Student: The target is cingulin, listed as a Streptococcus protein, and this may be just one domain of it: MGKLDSNEDKLSNSKRDLEKLEDDYHHKTMAISNKFFELEDKRTEFETMLQETYEATSYNLRQDENINEESFMTMNHIIDAFQSDFDTEYTKEKRRLTALEEETNQKYSKKRQLLEEKIDHLMSERRDYGNPW

The starting design is a 94-residue minibinder: MDRFEEKYNKKVYDFRRFVLDVWLKLLEQKYDELLEQLKDEDDEDDEEKKKKKKKLKKLKEIIDEMREAMKKSKDNDDLEEIVKKVYKRLFEDD

Structure prediction before any mutation:
């Protein structure tokens, strides 16, 4: 009787721990997903700024008969350099978030497996205690 | 994301400064060109000269305002305000 009561306490605690693990995993994966969306929003924002700058320079500031090719070429070089630099930083951050997601999934899988094994063991013990003699 | 955001904000700031420098050069070239047209006009057309002088004055005001605003700018909000003001001044008639 005392062993069955201790087993029931451990089983209850382990099931609660599993619920906490599921909640923690859900929160972590949602946070990572939000960071992916935020990263894509920054990419869209930056690329839009580059395109609008190109259009404003070429369409609205260009002279009809006096073409300033040097200034226009300078603008194109600036846009290309900033696009390339942004692409490098974007790729680096995207890889960091992907690695974080993979780590989160692997830790969750390992912890869930250990808790499920503990619960299975406690349930097996409870059957033995419930039929002692 | 914090380090990425910090680099992103600096990148946007640097980009806008480079763009404004290029725009300033374009406007100064337009100013110099218009000034030369006024000096080279042998035939007087008082309405055309008046129009060019008004445009020249407007261009000078925009250039001077740009230079002063860029000197004082410290963040992206300042630079964005300059860009919007320059665009409005250049492409709004009157």
């Amino acid at each position: 009787m005392g062993k069955l009561d201790s087993n029931e306490d451990k089983l209850s605690n382990s099931k609660r721990d599993l619920e906490k693990l599921e909640d923690d995993y859900h929160h972590k994966t949602m946070a990572i997903s939000n960071k992916f969306f935020e990263l894509e929003d920054k990419r869209t924002e930056f690329e839009t700024m580059l395109q609008e700058t190109y259009e404003a320079t070429s369409y609205n500031l260009r002279q009809d008969e006096n073409i300033n090719e040097e200034s226009f070429m300078t603008m194109n070089h600036i846009i290309d350099a900033f696009q390339s630099d942004f692409d490098t930083e974007y790729t680096k951050e995207k890889r960091r978030l992907t690695a974080l997601e993979e780590e989160t999934n692997q830790k969750y899988s390992k912890k869930r497996q250990l808790l499920e094994e503990k619960i299975d063991h406690l349930m097996s013990e409870r059957r033995d205690y419930g039929n002692p003699w | 994301m914090d380090r990425f955001e910090e680099k992103y904000n600096k990148k946007v700031y640097d980009f806008r400064r480079f763009v404004l420098d290029v725009w300033l050069k374009l406007l100064e070239q337009k100013y110099d060109e218009l000034l030369e047209q006024l000096k080279d006009e042998d035939d007087e057309d008082d309405e055309e000269k008046k129009k060019k002088k008004k445009k020249l004055k407007k261009l000078k005001e925009i250039i001077d305002e740009m230079r002063e605003a860029m000197k004082k700018s410290k963040d992206n909000d300042d630079l964005e305000e300059i860009v919007k003001k320059v665009y409005k001044r250049l492409f709004e008639d009157d």

How does it sit?

Tutor: Its first helix lies along the target's helices. Binder Phe4, Tyr8 and Phe15 cover a greasy strip including target Leu39, Phe46, Leu50, Phe82 and Phe86. Further along, binder Trp23 hydrogen-bonds to target Thr57, and the third helix reaches target Asn60. These structures and all the binding effects we discuss are computed, so however plausible, they remain unmeasured.

Student: The first trial makes Lys11Leu, Leu26Trp and Tyr87Phe in the binder. Lys11 touches target Phe46, Phe82 and Phe86 and salt-bridges to Asp85, Leu26 meets target Ser71, and Tyr87 has no regular partner. What happens?

Tutor: Predicted binding hardly changes, so the start remains the parent, our best design so far. Leu11 keeps target Phe82 and Phe86, Trp26 reaches Asn60, Leu61 and Asn68, and Phe87 finds Ala56. These gains may just offset the lost salt bridge.

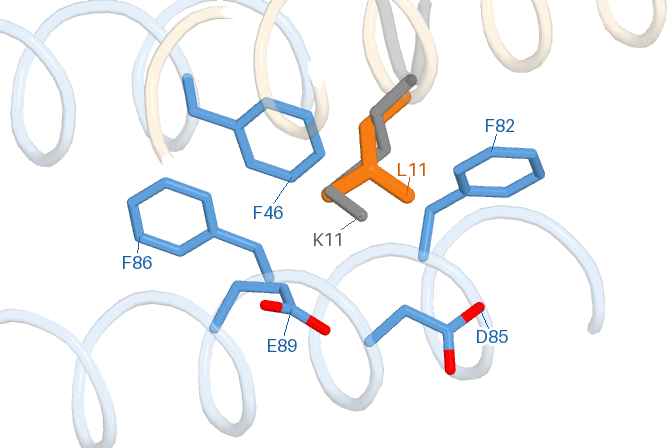
Lys11Leu beside target Phe46, Phe82, Asp85 and Phe86, with the old side chain gray, the new one orange and the target's residues blue. Throughout, dashed lines are the polar contacts of just the one model drawn; the discussion ignores those that don't recur across predictions.

Student: What about Tyr8Lys, Asp14Asn, Leu26Phe and Phe91His? Tyr8 lies against target Phe46 and Phe86 and hydrogen-bonds to Lys42 and Glu45. The others touch target Phe82, Ser71 and Asn60, respectively.

Tutor: Predicted binding is far weaker, and no reliable pose emerges. I suspect Tyr8Lys, which trades a well-seated ring for a charge near target Lys42.

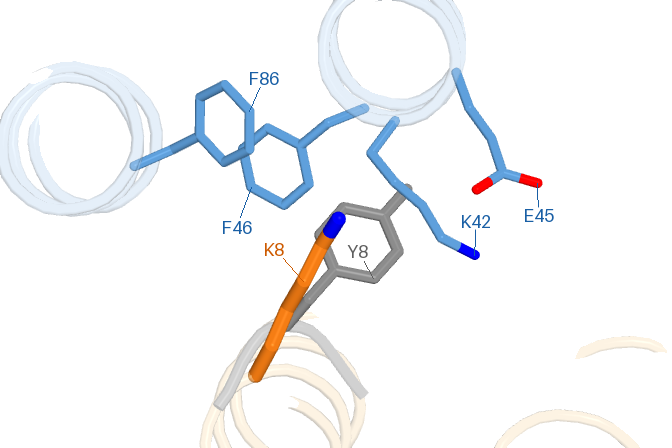
Tyr8Lys, overlaid on the parent's pose, with target Lys42, Glu45, Phe46 and Phe86.

Student: Next come Val19Ala, Lys30Gln and Asp93Pro. Val19 touches target Thr53 and Met75, Lys30 grazes target Asn60, and Asp93 has no lasting contact.

Tutor: Predicted binding is stronger, and this becomes the parent. Ala19 keeps target Met75, while Gln30 hydrogen-bonds to the backbone of target Leu61 and touches Gln63. Pro93 stays free. The new bond may help, but the edits share the credit.

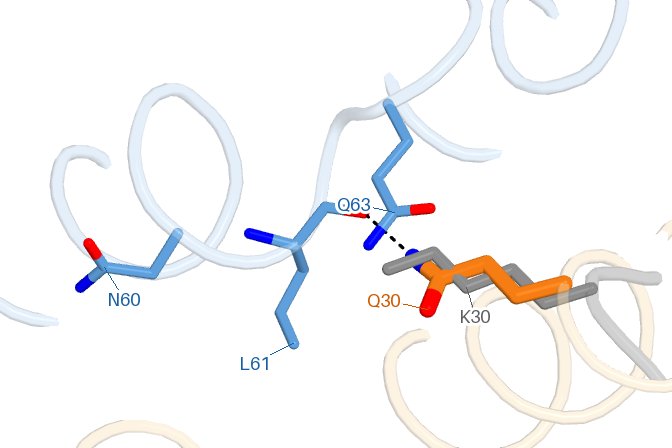
Lys30Gln with target Asn60, Leu61 and Gln63.

Student: And Glu33Arg, Tyr87His and Phe91Lys? In this parent, Glu33 rests on target Ile67, Tyr87 brushes target Asn60, and Phe91 leans on it.

Tutor: The parent stays, as predicted binding is about equal. Arg33 skims the target's loop around Asn66, His87 skims target Ala56, and Lys91 has no settled partner. The old contacts seem peripheral.

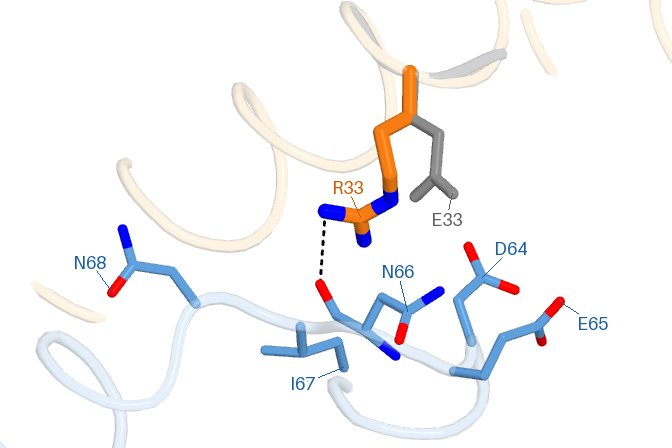
Glu33Arg near target Asp64, Asn66, Ile67 and Asn68.

Student: Suppose we make Lys11Ile, Phe18Glu, Leu90Met and Phe91Lys. Lys11 still has its aromatic neighbours and salt bridge, Phe18 covers target Ile78 and Phe82, Leu90 meets Leu61, and Phe91 meets Asn60.

Tutor: This gives stronger predicted binding, and all four edits enter the parent. Ile11 touches target Phe46 and Asp85, and Glu18 keeps the old ring's partners. Met90 and Lys91 both reach target Ala56, with Met90 also touching Asn60 and making a backbone hydrogen bond to it. Binder Trp23 gains target Thr53 and Met75. A snugger fit at this end may outweigh the lost salt bridges from binder positions 7 and 11.

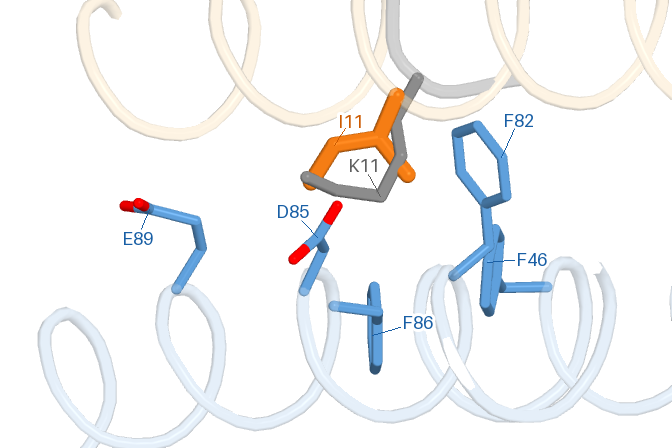
Lys11Ile among target Phe46, Phe82, Asp85 and Phe86.

Student: How do Phe15Trp, Glu18Phe, Trp23Ser and Met90Asn fare? Phe15 nests among target Met49, Leu50, Thr53, Ile78, Ile79 and Phe82, and the others hold the contacts just described.

Tutor: They make predicted binding much weaker. Trp15 reaches target Tyr54 and Met75 but loses Ile78, which Phe18 touches. Ser23 loses the bond to target Thr57, and Asn90 shifts to Tyr59. An oversized ring at 15 and a gap at 23 could both contribute.

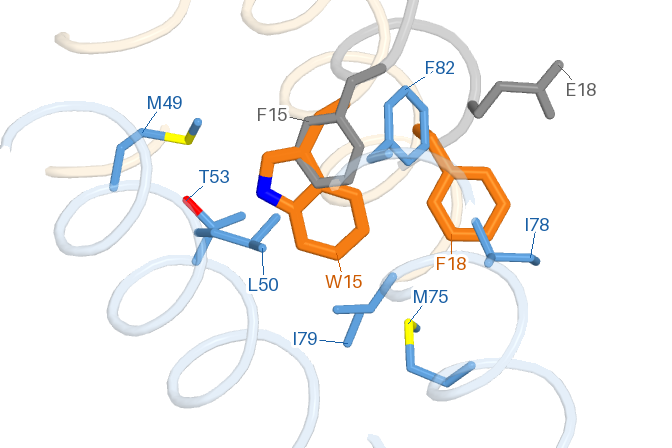
Phe15Trp and Glu18Phe with target Met49, Leu50, Met75, Ile78 and Phe82.

Student: Consider Phe4Met, Phe15Arg, Leu26Ile and Met90Gln. Phe4 sits among target Leu39, Lys42, Phe86, Glu89 and Glu93. Phe15 fills its pocket, Leu26 now meets target Leu61 and Asn68, and Met90 holds Ala56 and Asn60.

Tutor: Predicted binding is far weaker, with no trustworthy placement. Burying arginine's charge in that hydrophobic pocket is probably costly, and losing the ring at 4 may add to it.

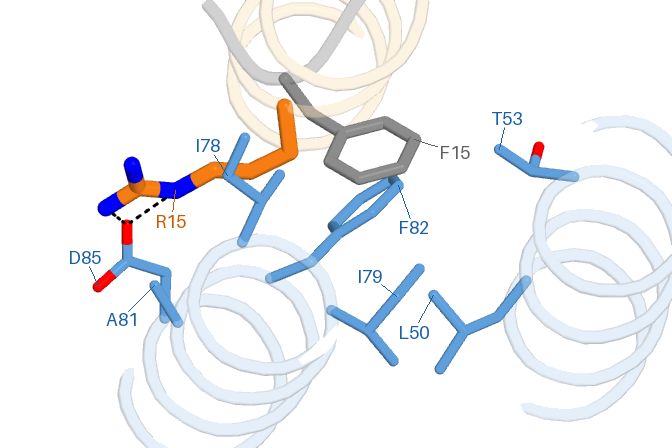
Phe15Arg with target Leu50, Thr53, Ile78, Ile79 and Phe82.

Student: What of Glu18Leu, Val22Pro and Pro93Thr? Glu18 touches target Ile78 and Phe82, Val22 touches Met75, and Pro93 grazes Tyr59 and Gln63.

Tutor: Much weaker binding is predicted. Leu18 keeps its partners, Pro22 adds target Thr74, and Thr93 comes free, which explains little. Proline lacks the backbone hydrogen a helix needs, so it may distort the binder's first helix.

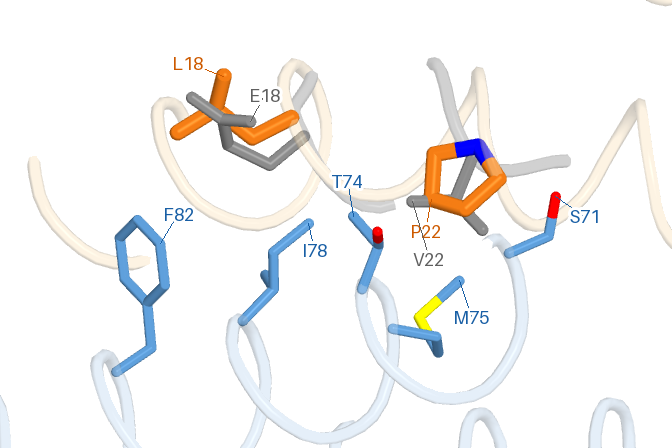
Val22Pro and Glu18Leu with target Thr74, Met75, Ile78 and Phe82.

Student: Take Phe4Glu, Ala19Leu and Met90Ser. The old residues touch the target's Leu39 and Phe86 patch, Met75, and Ala56 with Asn60, respectively.

Tutor: Predicted binding comes out far weaker, and the pose is uncertain. Glu4 would replace a ring with negative charge beside target Glu89 and Glu93. Leu19 might also crowd the interface.

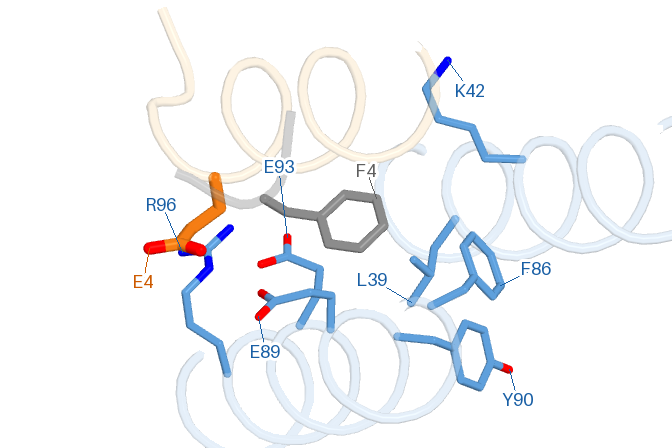
Phe4Glu with target Leu39, Lys42, Phe86, Glu89 and Glu93.

Student: Then Met1Ser, Trp23Phe, Tyr87Arg and Met90Asp? Met1 touches target Glu38 and Glu93, Trp23 bonds to Thr57, Tyr87 now rests on Glu52, and Met90 on Ala56 and Asn60.

Tutor: Predicted binding is weaker. Ser1 hydrogen-bonds to target Glu93, Arg87 salt-bridges to Glu52, and Asp90 bonds to Tyr59 and Asn60. But Phe23 lacks the ring nitrogen to bond with target Thr57, and Asp90 leaves Ala56. The added polar links apparently don't cover the losses.

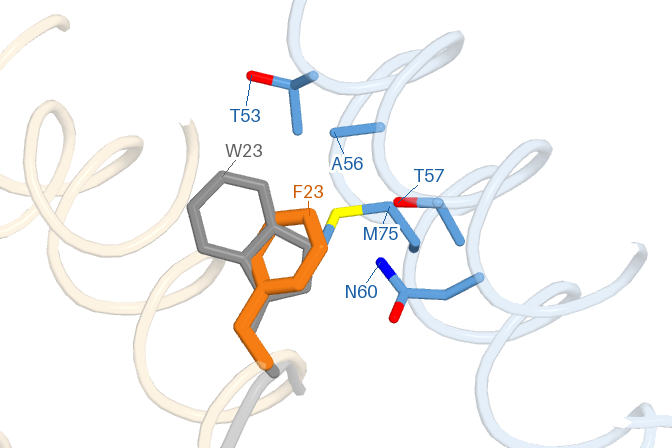
Trp23Phe with target Thr53, Ala56, Thr57 and Met75.

Student: How about Ile11Pro, Val12Asn, Val22Ala and Gln29Glu? Ile11 and Val12 flank target Phe46, Val22 touches Met75, and Gln29 hydrogen-bonds to Asn68.

Tutor: The result is far weaker predicted binding, without a dependable pose. A proline within the main binding helix is again the likeliest cause.

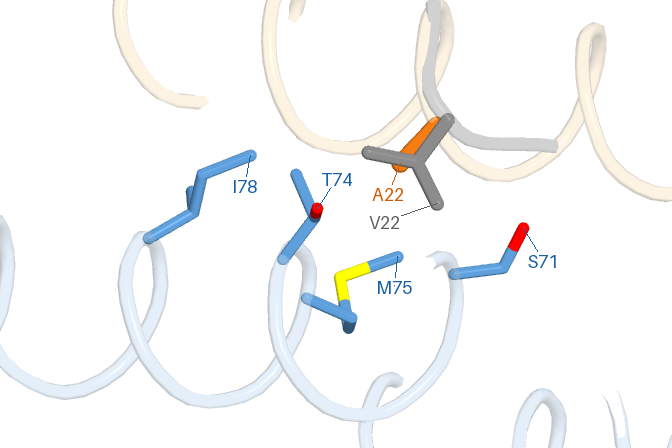
Val22Ala, overlaid on the parent's pose, with target Thr74, Met75 and Ile78.

Student: Now Asp14Val, Arg16Gln, Gln30Lys and Glu92Asp. Asp14 touches target Phe82, Arg16 grazes Met49, Gln30 currently bonds to Asn60, and Glu92 brushes Tyr59.

Tutor: Binding is predicted to be weaker. Val14 keeps target Phe82, Gln16 settles against Met49, Lys30 still bonds to Asn60, and Asp92 comes free. Binder Leu26 slips from target Leu61 to Ser71, but these contacts offer no clear explanation.

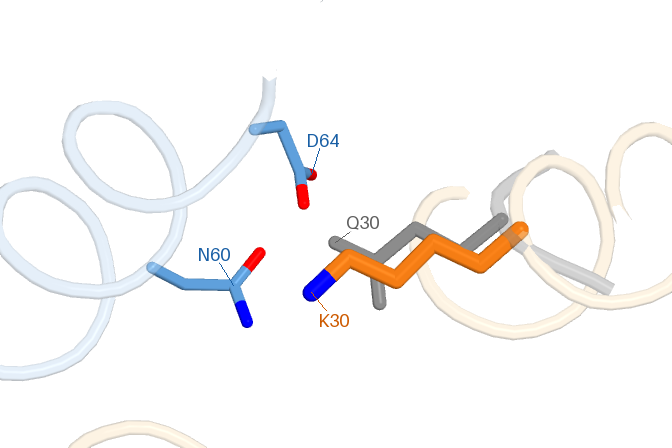
Gln30Lys with target Asn60 and Asp64.

Student: What follows from Met1His, Phe15Val, Glu18Lys and Met90His? Met1 meets target Glu38 and Glu93, Phe15 fills the pocket, Glu18 borders it at Ile78 and Phe82, and Met90 holds Ala56 and Asn60.

Tutor: Predicted binding is weaker by a wide margin. His1 disengages, Lys18 keeps its partners, and His90 bonds to target Tyr59 and Asn60. Val15 no longer reaches target Thr53, Ile78 or Ile79, probably leaving the pocket underfilled.

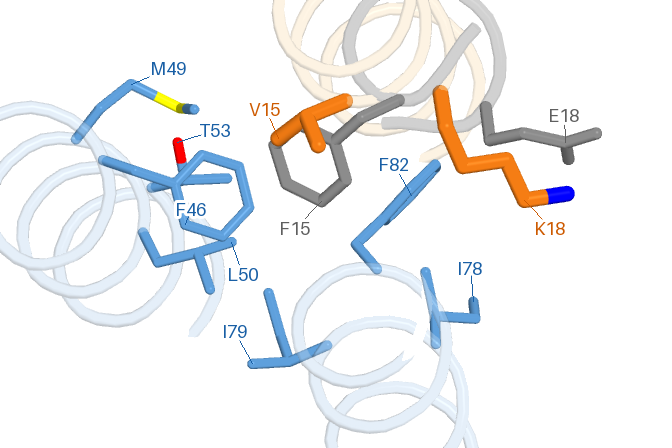
Phe15Val and Glu18Lys with target Leu50, Thr53, Ile78, Ile79 and Phe82.

Student: And Lys7His, Tyr8Trp, Glu18Gln and Met90Tyr? Lys7 touches target Glu89, Tyr8 bonds to Glu45, Glu18 lies on Ile78 and Phe82, and Met90 on Ala56 and Asn60.

Tutor: Here predicted binding is weaker. His7 and Gln18 keep their partners. Trp8 covers target Phe46 and Phe86 but loses the bond to Glu45, while Tyr90 bonds to target Asn60 but leaves Ala56. Either loss could matter.

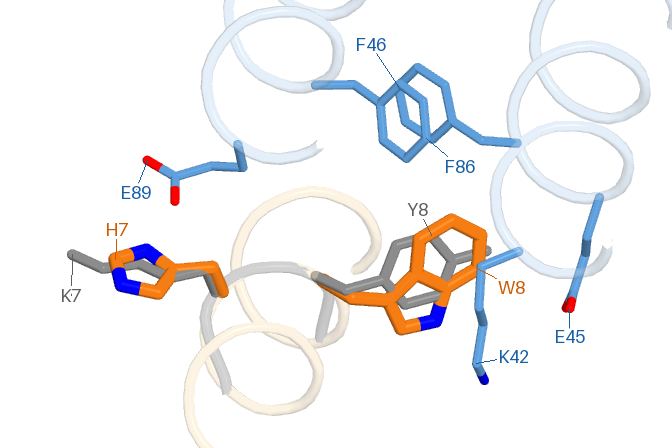
Tyr8Trp and Lys7His with target Lys42, Glu45, Phe46, Phe86 and Glu89.

Student: Another trial combines Met1Tyr, Lys7Tyr, Val12Gln and Pro93Asn. Met1 touches target Glu38 and Glu93, Lys7 Glu89, and Val12 Phe46 and Met49, while Pro93 skims Tyr59 and Gln63.

Tutor: Predicted binding is essentially unchanged, so the parent stands. Tyr1 meets target Lys35 and Glu93, Tyr7 bonds to Asp85 and the backbone of Phe86, and Asn93 bonds to Tyr59. Gln12 keeps only target Met49. Hydrogen bonds at the rim may gain little over bonds to water.

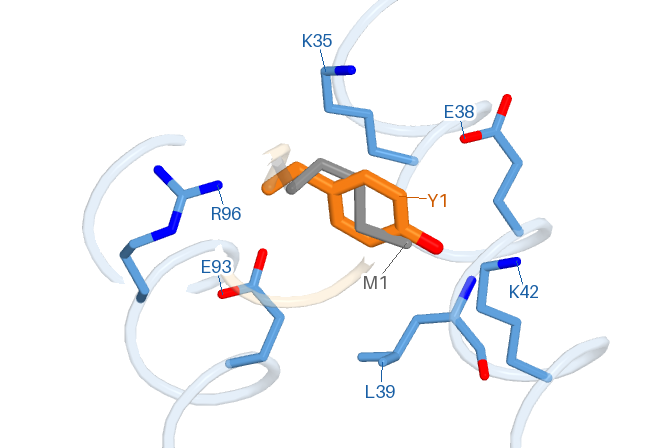
Met1Tyr with target Lys35, Glu38, Leu39 and Glu93.

Student: What about Glu5Asp, Val12Ala, Phe15Leu and Arg16Met? Glu5 grazes target Lys42, Val12 touches Phe46 and Met49, Phe15 occupies its pocket, and Arg16 brushes Met49.

Tutor: Far weaker binding is predicted. Asp5 still grazes target Lys42, and Ala12 and Met16 touch Met49. Leu15 loses target Met49, Thr53, Ile78 and Ile79, and binder Trp23 loses its bond to target Thr57. Being hydrophobic seems insufficient at 15 without the right shape.

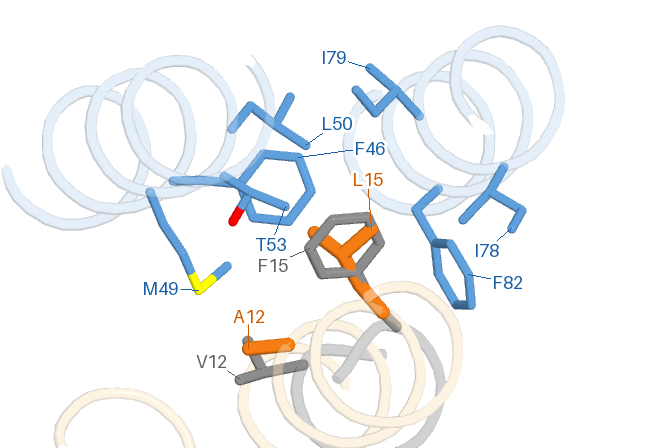
Phe15Leu and Val12Ala with target Phe46, Met49, Leu50, Ile79 and Phe82.

Student: And Val22Ala, Gln29Ala and Tyr87Arg? Val22 touches target Met75, Gln29 bonds to Asn68, and Tyr87 rests on Glu52.

Tutor: Predicted binding stays about level, and the parent is kept. Ala22 only skims target Met75, Ala29 has no partner, and Arg87 salt-bridges to target Glu52. Val22Ala and Tyr87Arg are tolerated here, which suggests their companion edits caused the earlier declines.

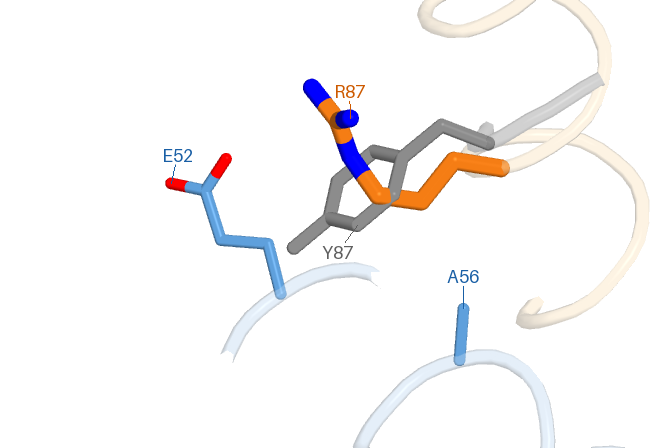
Tyr87Arg with target Glu52 and Ala56.

Student: Which design is best overall?

Tutor: The one from the fifth trial, carrying Lys11Ile, Phe18Glu, Val19Ala, Lys30Gln, Leu90Met, Phe91Lys and Asp93Pro. Its interface is modelled with confidence, and its predicted binding is far stronger than the start's: MDRFEEKYNKIVYDFRREALDVWLKLLEQQYDELLEQLKDEDDEDDEEKKKKKKKLKKLKEIIDEMREAMKKSKDNDDLEEIVKKVYKRMKEPD

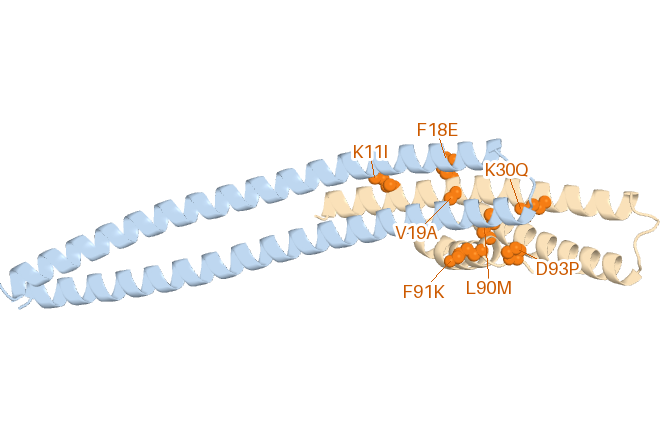
The whole final complex, with the target pale blue, the binder pale orange and the side chains changed from the start as orange spheres.

Student: So what does this target want from a binder?

Tutor: The predictions favor an unbroken helix with well-fitted aromatic side chains, although every trial mixes edits, so individual roles are inferred. The clearest case is binder Phe15, in the pocket around target Leu50, Ile79 and Phe82: larger, smaller and charged replacements all accompany much weaker predicted binding. Binder Phe4 suits target Leu39 and Phe86. Binder Tyr8 and Trp23 each pair a ring with a hydrogen bond, to target Glu45 and Thr57 respectively.

Around that core, the predictions favor binder Ile11 by target Phe46, a small residue at 19 by target Met75, and Gln30 and Met90 by target Asn60. Binder positions 1, 7, 29, 33 and 87 look more forgiving. The predictions argue against prolines within the first helix, charges at 4, 8 or 15, and giving up core packing for extra polar contacts at the rim.